# Antibody substitutions against a Legionella DUF1840 protein

The target, a DUF1840 domain-containing protein from Legionella: MLVKFVSDAYENIVMFEKVARELISMMGHSGEIPGALTEEQIPEALAMLQSALEKQRQAPSKQGFDDEEEEKPVSLSNRAFPLVNMLKSAAREKADVLWDFQ

The starting antibody Fv: VH: EVQLVQSGAEVKKPGSSVKVSCKASGGTFSSFAISWVRQAPGQGLEWMGAILAIFGTTNYAQKFQGRVTITADESTSTAYMELSSLRSEDTAVYYCARNARKGGRLAYWGQGTLVTVSS VL: NFMLTQPHSVSESPGKTVTISCTRSSGSIGTHRLQWYQQRPGSAPTTVIYEDSKRPSGVPDRFSGSIDSSSNSASLTISGLKTEDEADYYCQSVGGELFLLIFGGGTKLTVL

Predicted structure:
């Protein structure tokens, strides 16, 4: 399933559910879909997401299966980039962030 | 430019319901929350609730919980506010309003809809 | 949540300066979430100040917004008063729940 993130401060973002759930968890959120961050919650969520992405970037590469399409931690950081930018813009513009299934 | 155009004035009897429409034009509708704010004659502004049309997510002021229903139709870019069990103290001008994309809280306001509740 | 308290009315002569206060009952007011609206009789409100002190395009620079952290209050200051400034003025901030907005009780400005 696809998950959509929306904010008054940014363009809508759509991503696969698996990626969305991982990033929402990294923000320190319960992981519920649908879910939301109020503008007051966003600075801490952004800091937690950025910290979690940095820790994952430094982690050793996992080797276990012949899945050539499995993306590395750097690739997750690339997928997270739009959401990180949404949170930065929302913090700056004092906007909520909401998400739900598309 | 964003414009919000509301339905016309209404006269209602106590105990009935009213449904006011708010049609948005000149910008993206579904990604912005639409708030409803009322003002009784000679009184201040009172937030009633809001909807984010893209998800249908609502929140209502506690005072109106159970009497107010806010909905939206993305295909017509129209929000609706329905207030039930009307009383004379519900006589007011009802406004819809929304934020700018990068700015302050209520940047765009409808022209207001007078709802008169009388026997 | 919190309340925003405004004086019921203020008055001043043309050409003078008036200040309208808005005091927040709990939590900090100085968070860049405070708006001021002007409402003339028979019209919808319009924004004159947003994010504590910013003016929308088209609002004269004689309108200014400020925050006093020590009294936990905001002020709308209108200098060089004109008779057209006679209106009701509301402060507004955001609550802790999604979409929740909190308005002050409003201040009637009379220009005599």
């Amino acid at each position: 399933m696809l998950v959509k993130f929306v904010s008054d401060a940014y363009e809508n973002i759509v991503m696969f559910e698996k990626v969305a759930r991982e990033l929402i968890s990294m923000m320190g959120h319960s992981g519920e879909i649908p879910g939301a961050l109020t503008e007051e919650q966003i600075p801490e969520a952004l800091a937690m997401l950025q910290s979690a992405l940095e820790k994952q970037r430094q982690a050793p590469s996992k080797q276990g299966f012949d899945d050539e399409e499995e993306e590395k931690p750097v690739s997750l950081s690339n997928r997270a980039f739009p959401l990180v930018n949404m949170l930065k813009s929302a913090a700056r513009e004092k906007a909520d962030v909401l998400w739900d299934f598309q | 430019e964003v414009q919000l155009v509301q339905s016309g004035a209404e006269v209602k009897k106590p105990g009935s319901s009213v449904k006011v429409s708010c049609k948005a034009s000149g910008g993206t509708f579904s990604s912005f929350a639409i708030s409803w704010v009322r003002q009784a004659p000679g009184q201040g502004l009172e937030w009633m609730g809001a909807i984010l049309a893209i998800f249908g997510t609502t929140n209502y002021a506690q005072k109106f919980q159970g009497r107010v229903t806010i909905t939206a139709d993305e295909s017509t870019s129209t929000a609706y506010m329905e207030l039930s069990s009307l009383r004379s103290e519900d006589t007011a001008v009802y406004y819809c309003a929304r934020n700018a994309r990068k700015g302050g809280r209520l940047a765009y306001w409808g022209q207001g809809t007078l709802v008169t509740v009388s026997s | 949540n919190f309340m925003l308290t405004q004086p019921h009315s203020v008055s001043e002569s043309p050409g003078k300066t008036v200040t309208i206060s808005c005091t927040r009952s709990s939590g900090s007011i100085g968070t860049h979430r405070l708006q001021w609206y002007q409402q003339r009789p028979g019209s919808a409100p319009t924004t004159v100040i947003y994010e504590d002190s910013k003016r929308p395009s088209g609002v004269p620079d004689r309108f200014s917004g400020s925050i006093d952290s020590s009294s936990n209050s905001a002020s709308l200051t209108i200098s060089g008063l004109k008779t057209e400034d006679e209106a009701d003025y509301y402060c507004q901030s955001v609550g802790g729940e999604l979409f929740l907005l909190i308005f002050g009780g409003g201040t009637k400005l009379t220009v005599l």

The site included a strand face, with hydrophobic V6, A36 and L98 alongside K4, W99 and D100, and a loop running from S7 to E11. Helical E39, E40, R92 and E93, with loop residues K94 and D96, formed a charged, mostly acidic region.

Every structure and binding outcome here came from computation, not measurement. Binder residues carry a VH or VL prefix, and all others belong to the target. Numbering is sequential along each chain and follows no antibody scheme.

## The S7–E11 loop and the acidic region

The first mutant was VH S31A + VL V94Y. VH S31, in CDR-H1, had grazed D8 and N12, while VL V94, in CDR-L3, had rested against E39. Under this pair, predicted affinity fell sharply from the starting level. No reliable binding pose emerged. Tyrosine may have been too bulky beside E39, but neither substitution was tested alone.

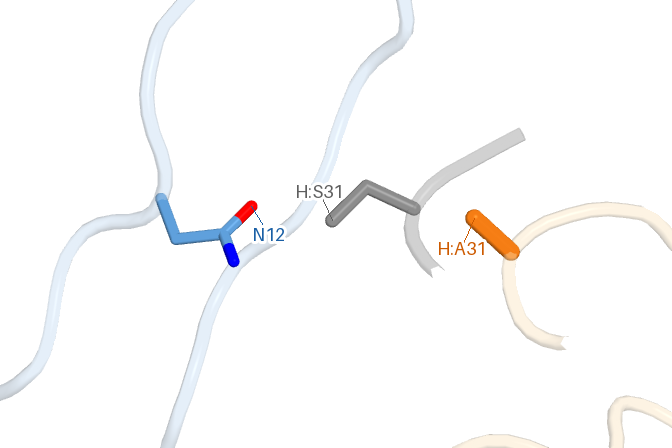
VH S31A is shown near N12, with the old side chain gray, the new one orange and target residues blue. These views use one predicted model apiece and draw its polar contacts as dashes; the description keeps to bonds found in a majority of the models.

VL R33V replaced a CDR-L1 arginine that had lain against E39 and E40 and formed salt bridges with both. Placed in the starting design, it seemed strongly unfavorable to predicted binding. The complex could not be modelled with confidence. A short, neutral valine probably lacked both the reach and the charge for this acidic surface.

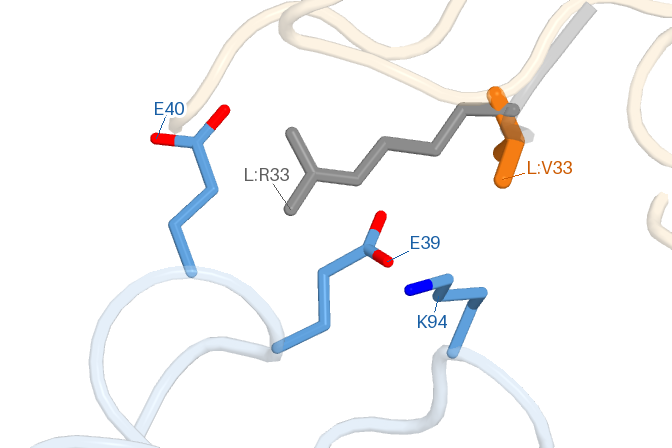
VL R33V is overlaid on the earlier pose, beside target E39, E40 and K94.

VL V94K exchanged the valine resting on E39 for lysine. This mutant was predicted to bind more tightly than the start and became the best design so far. The lysine kept the E39 contact and added a salt bridge to D96, so charge complementarity was a likely reason. New hydrogen bonds joined VL H32 to E39, the VL T31 backbone to target K94, and VH R101 to the D8 backbone, although VL R33 lost its bridge to E39.

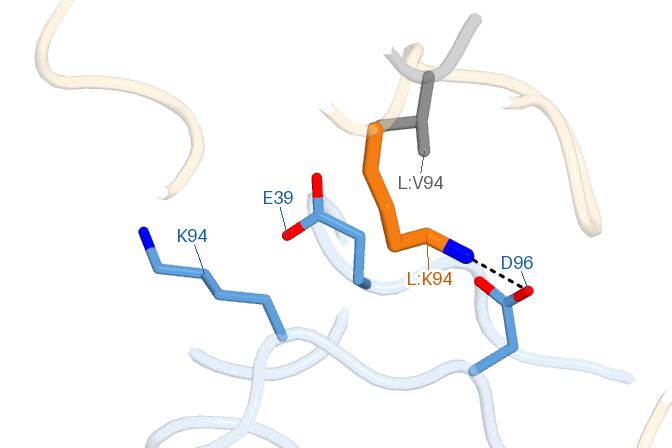
VL V94K is shown with target E39, K94 and D96.

## The strand face

VH L52W enlarged a CDR-H2 leucine that had sat against V6 and target L98. Modelled affinity dropped far below that of the best design so far. No dependable pose was found, possibly because the rigid indole ring could not fit where leucine had met the strands.

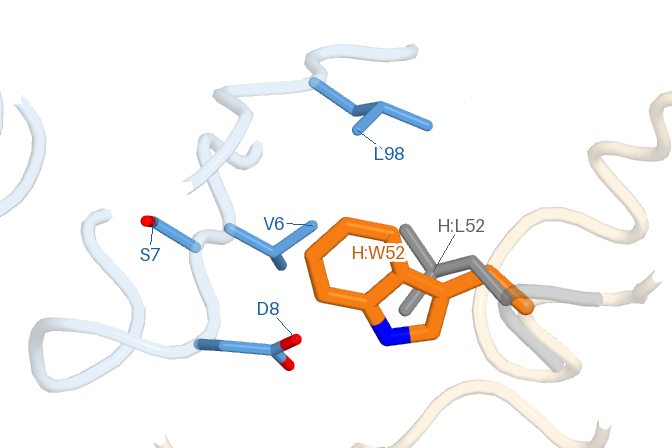
VH L52W is shown with target V6, S7, D8 and L98.

VL F99A removed a CDR-L3 ring that had leaned on target L98, at a position whose backbone had hydrogen-bonded to D96. The substitution appeared highly unfavorable to computed binding. The antibody could not be placed confidently. The ring may have covered hydrophobic surface or supported its own loop in a way that a methyl group could not.

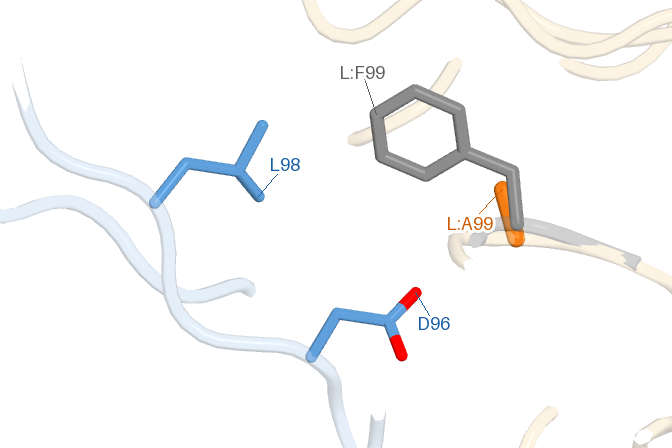
VL F99A is overlaid on the earlier pose, beside target D96 and L98.

VH I54L swapped a CDR-H2 isoleucine, which had contacted K4 and V6, for its isomer. The mutant was predicted to bind much more loosely. Leucine kept V6 but lost K4, and VL R33 came close to the like-charged target K94. Isoleucine's branch near the backbone may have fitted the strand better, although these small changes did not fully explain so large a loss.

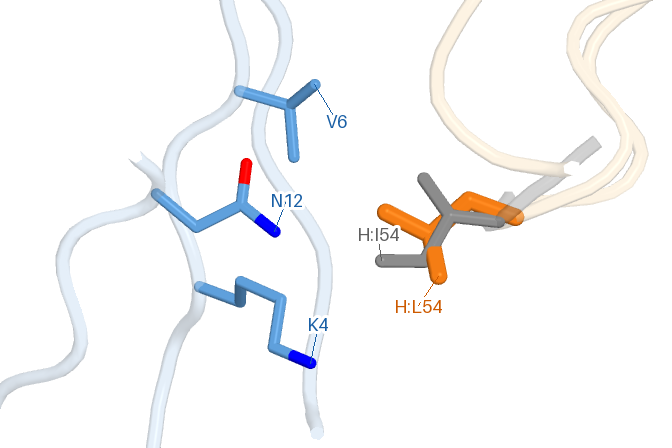
VH I54L is shown with K4, V6 and N12.

## Where the CDR3 loops met the target

VH K102G + VL K94N replaced two lysines. VH K102, in CDR-H3, had only brushed E93, whereas VL K94 had contacted E39 and bridged to D96. Under this pair, predicted affinity rose, and both substitutions were carried forward. VH G102 made a backbone-to-backbone hydrogen bond with D8, and VL N94 lay against E39 and hydrogen-bonded to it. VL L98 gained contact with T38, while VH L52 lost V6. Glycine's flexibility may have let CDR-H3 settle closer, but this mutant could not separate the two effects.

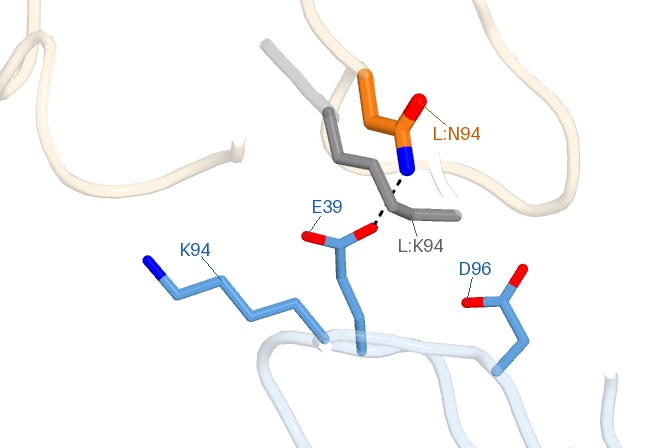
VL K94N is shown with target E39, K94 and D96.

VH F32L replaced a CDR-H1 ring that by then made only glancing contact with D8. It seemed inconsequential for predicted binding and was not kept. Leucine fitted against D8, while VH S31 lost a hydrogen bond to N12, so a gain and a loss may have cancelled.

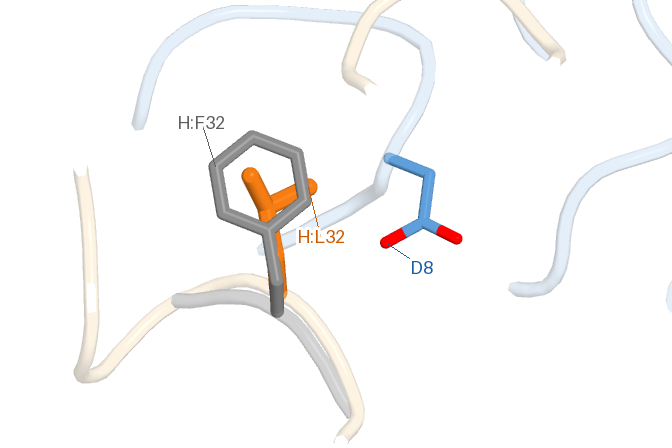
VH F32L is shown beside D8.

VH R101Q altered a CDR-H3 arginine that had hydrogen-bonded to the Y10 backbone. This mutant was expected to bind more loosely than the best design so far. Glutamine merely skimmed D8, A9 and E93. Being shorter and neutral, it probably reached the loop backbone less well and lost the attraction to nearby acids.

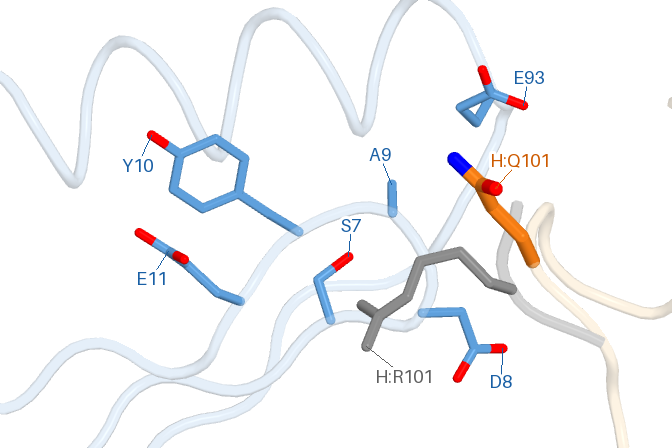
VH R101Q is shown with the S7–E11 loop and E93.

VL L98H changed a CDR-L3 leucine that had nestled among target A36, T38, D96 and L98. Computed affinity moved steeply downward. The prediction gave no trustworthy pose. A flat, polar imidazole was plausibly a poor match for the aliphatic groups there.

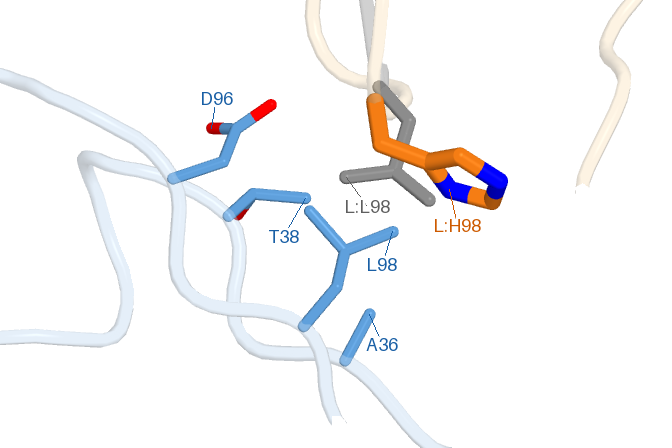
VL L98H is shown with target A36, T38, D96 and L98.

VL L98S put a small residue in place of the same leucine, with the same target neighbors. It appeared strongly unfavorable to predicted binding, and the pose was again uncertain. Since both a polar ring and a small hydroxyl side chain fared badly, the position probably needed hydrophobic bulk.

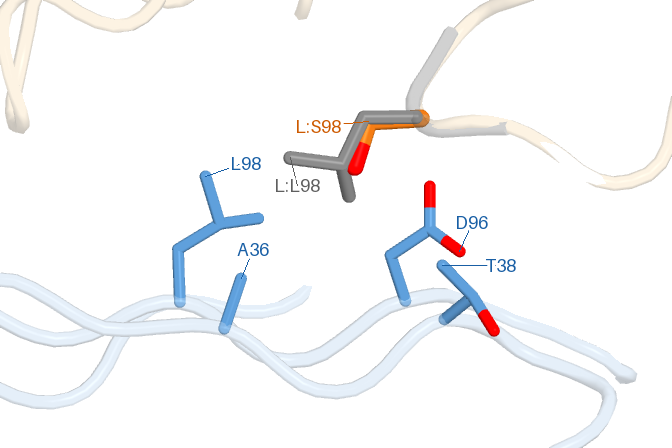
VL L98S is overlaid on the earlier pose, among target A36, T38, D96 and L98.

VH R101S shortened the arginine that had reached the Y10 backbone. The mutant was predicted to bind far more loosely, and no convincing complex emerged. The loss exceeded that with glutamine, which suggested that side-chain length mattered here, perhaps along with charge.

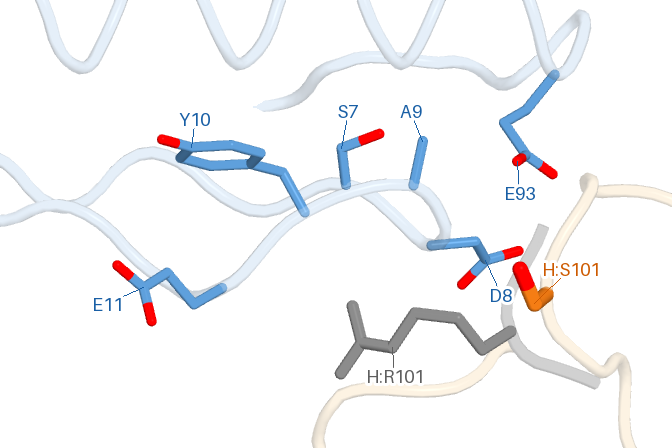
VH R101S is shown with the S7–E11 loop and E93.

## Contacts of CDR-H1 and the light chain

VH S31K lengthened a serine that had hydrogen-bonded to N12 in the best design so far. Predicted affinity moved upward, and the substitution was kept. Lysine hydrogen-bonded to the backbones of S7 and Y10, and VH F32 settled against D8. Hydrogen bonds were lost from VH N99 to D8, from VH R101 to Y10, and between the VH G102 and D8 backbones. A long, positive side chain reaching the carbonyls of this acidic loop apparently outweighed those losses.

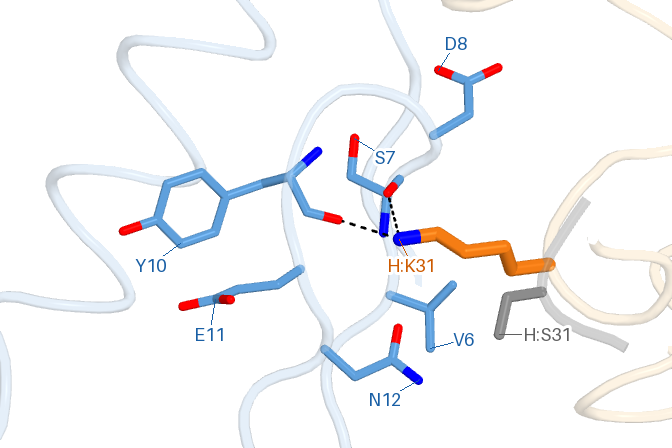
VH S31K is shown with V6, S7, D8, Y10, E11 and N12.

VL N94K restored lysine where asparagine had touched and hydrogen-bonded to E39. It seemed favorable to modelled binding and was carried forward. Lysine stayed against E39 and formed salt bridges with both E39 and D96, probably suiting the two carboxylates better than a neutral amide did. This hinted that VH K102G had driven the earlier paired gain, although the background had since changed.

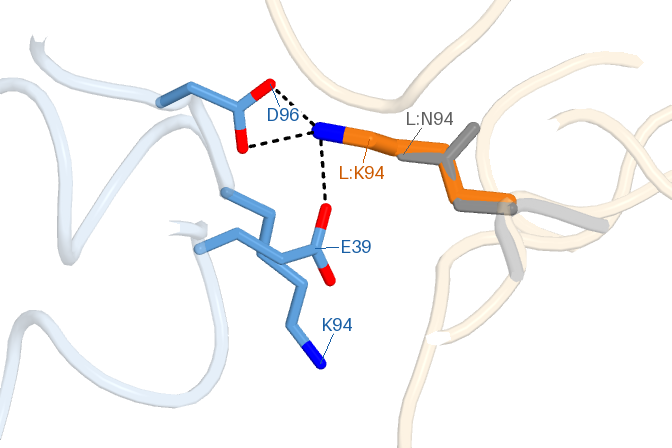
VL N94K is shown with target E39, K94 and D96.

VL F99V replaced a phenylalanine that now only grazed target D96 and L98. This mutant was predicted to bind much more loosely. Valine retained a faint contact with D96, and VL K94 lost its salt bridge to E39. Together with the alanine result, this suggested that the ring helped to shape CDR-L3 even when it made little direct contact.

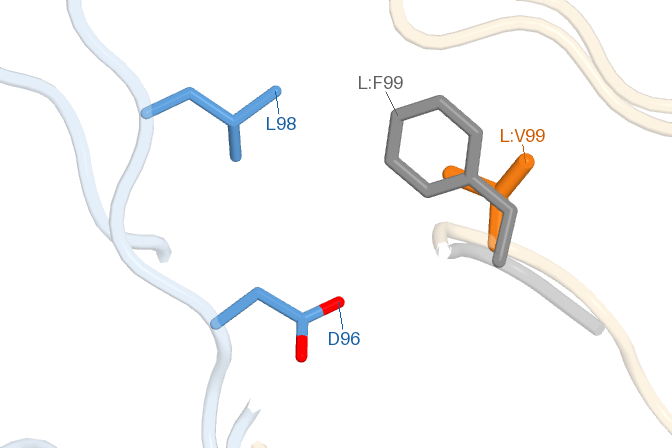
VL F99V is shown with target D96 and L98.

VL R33T changed an arginine whose partners had shifted since the start. It had come to lie against target E93 and K94, bridging to E93 and hydrogen-bonding to the R92 and E93 backbones. Under this substitution, predicted affinity declined. Threonine kept only the contact with target K94. VL T31 and VL H32 lost their packing against E40, and VL T31 also lost its backbone hydrogen bond. New contacts from VH R101 to D8 and VL L98 to T38 apparently did not compensate. As with valine, missing reach and charge were the likely cause.

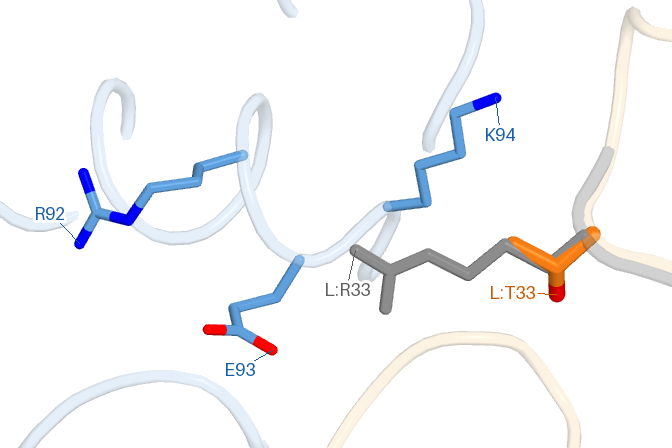
VL R33T is shown with target R92, E93 and K94.

## The whole interface

The best design overall carried VH S31K + VH K102G + VL V94K. It was predicted to bind far better than the start, with a confidently modelled interface.

Its sequence: VH: EVQLVQSGAEVKKPGSSVKVSCKASGGTFSKFAISWVRQAPGQGLEWMGAILAIFGTTNYAQKFQGRVTITADESTSTAYMELSSLRSEDTAVYYCARNARGGGRLAYWGQGTLVTVSS VL: NFMLTQPHSVSESPGKTVTISCTRSSGSIGTHRLQWYQQRPGSAPTTVIYEDSKRPSGVPDRFSGSIDSSSNSASLTISGLKTEDEADYYCQSKGGELFLLIFGGGTKLTVL

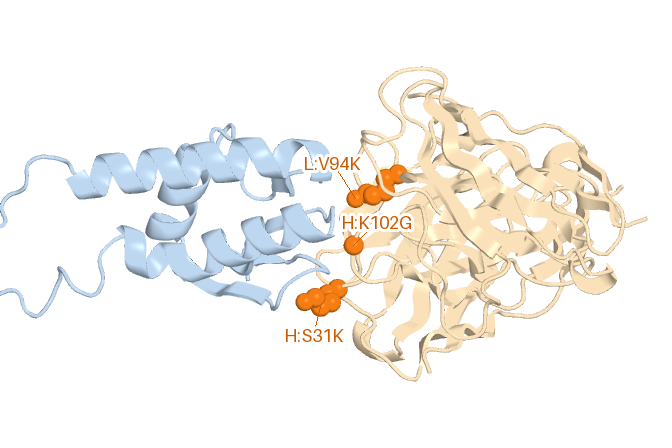
The final complex is shown with the target pale blue, the binder pale orange and the side chains that differ from the start as orange spheres.

The predictions favored long, positive side chains at the polar parts of the site: VL K94 between E39 and D96, VL R33 at E93, and VH K31 and VH R101 along the backbone of the S7–E11 loop. Glycine suited VH position 102, though it was never tested alone, and VH position 32 accepted either phenylalanine or leucine.

On the strand face, they favored closely fitted hydrophobic residues at VH L52, VH I54 and VL L98, with the ring of VL F99 retained. VH F55 also covered much of this face but was never varied. The changes to avoid, by these predictions, were shortening either arginine to a neutral residue, making VL L98 polar, shrinking VL F99, and altering the bulk of VH L52 or the branching of VH I54.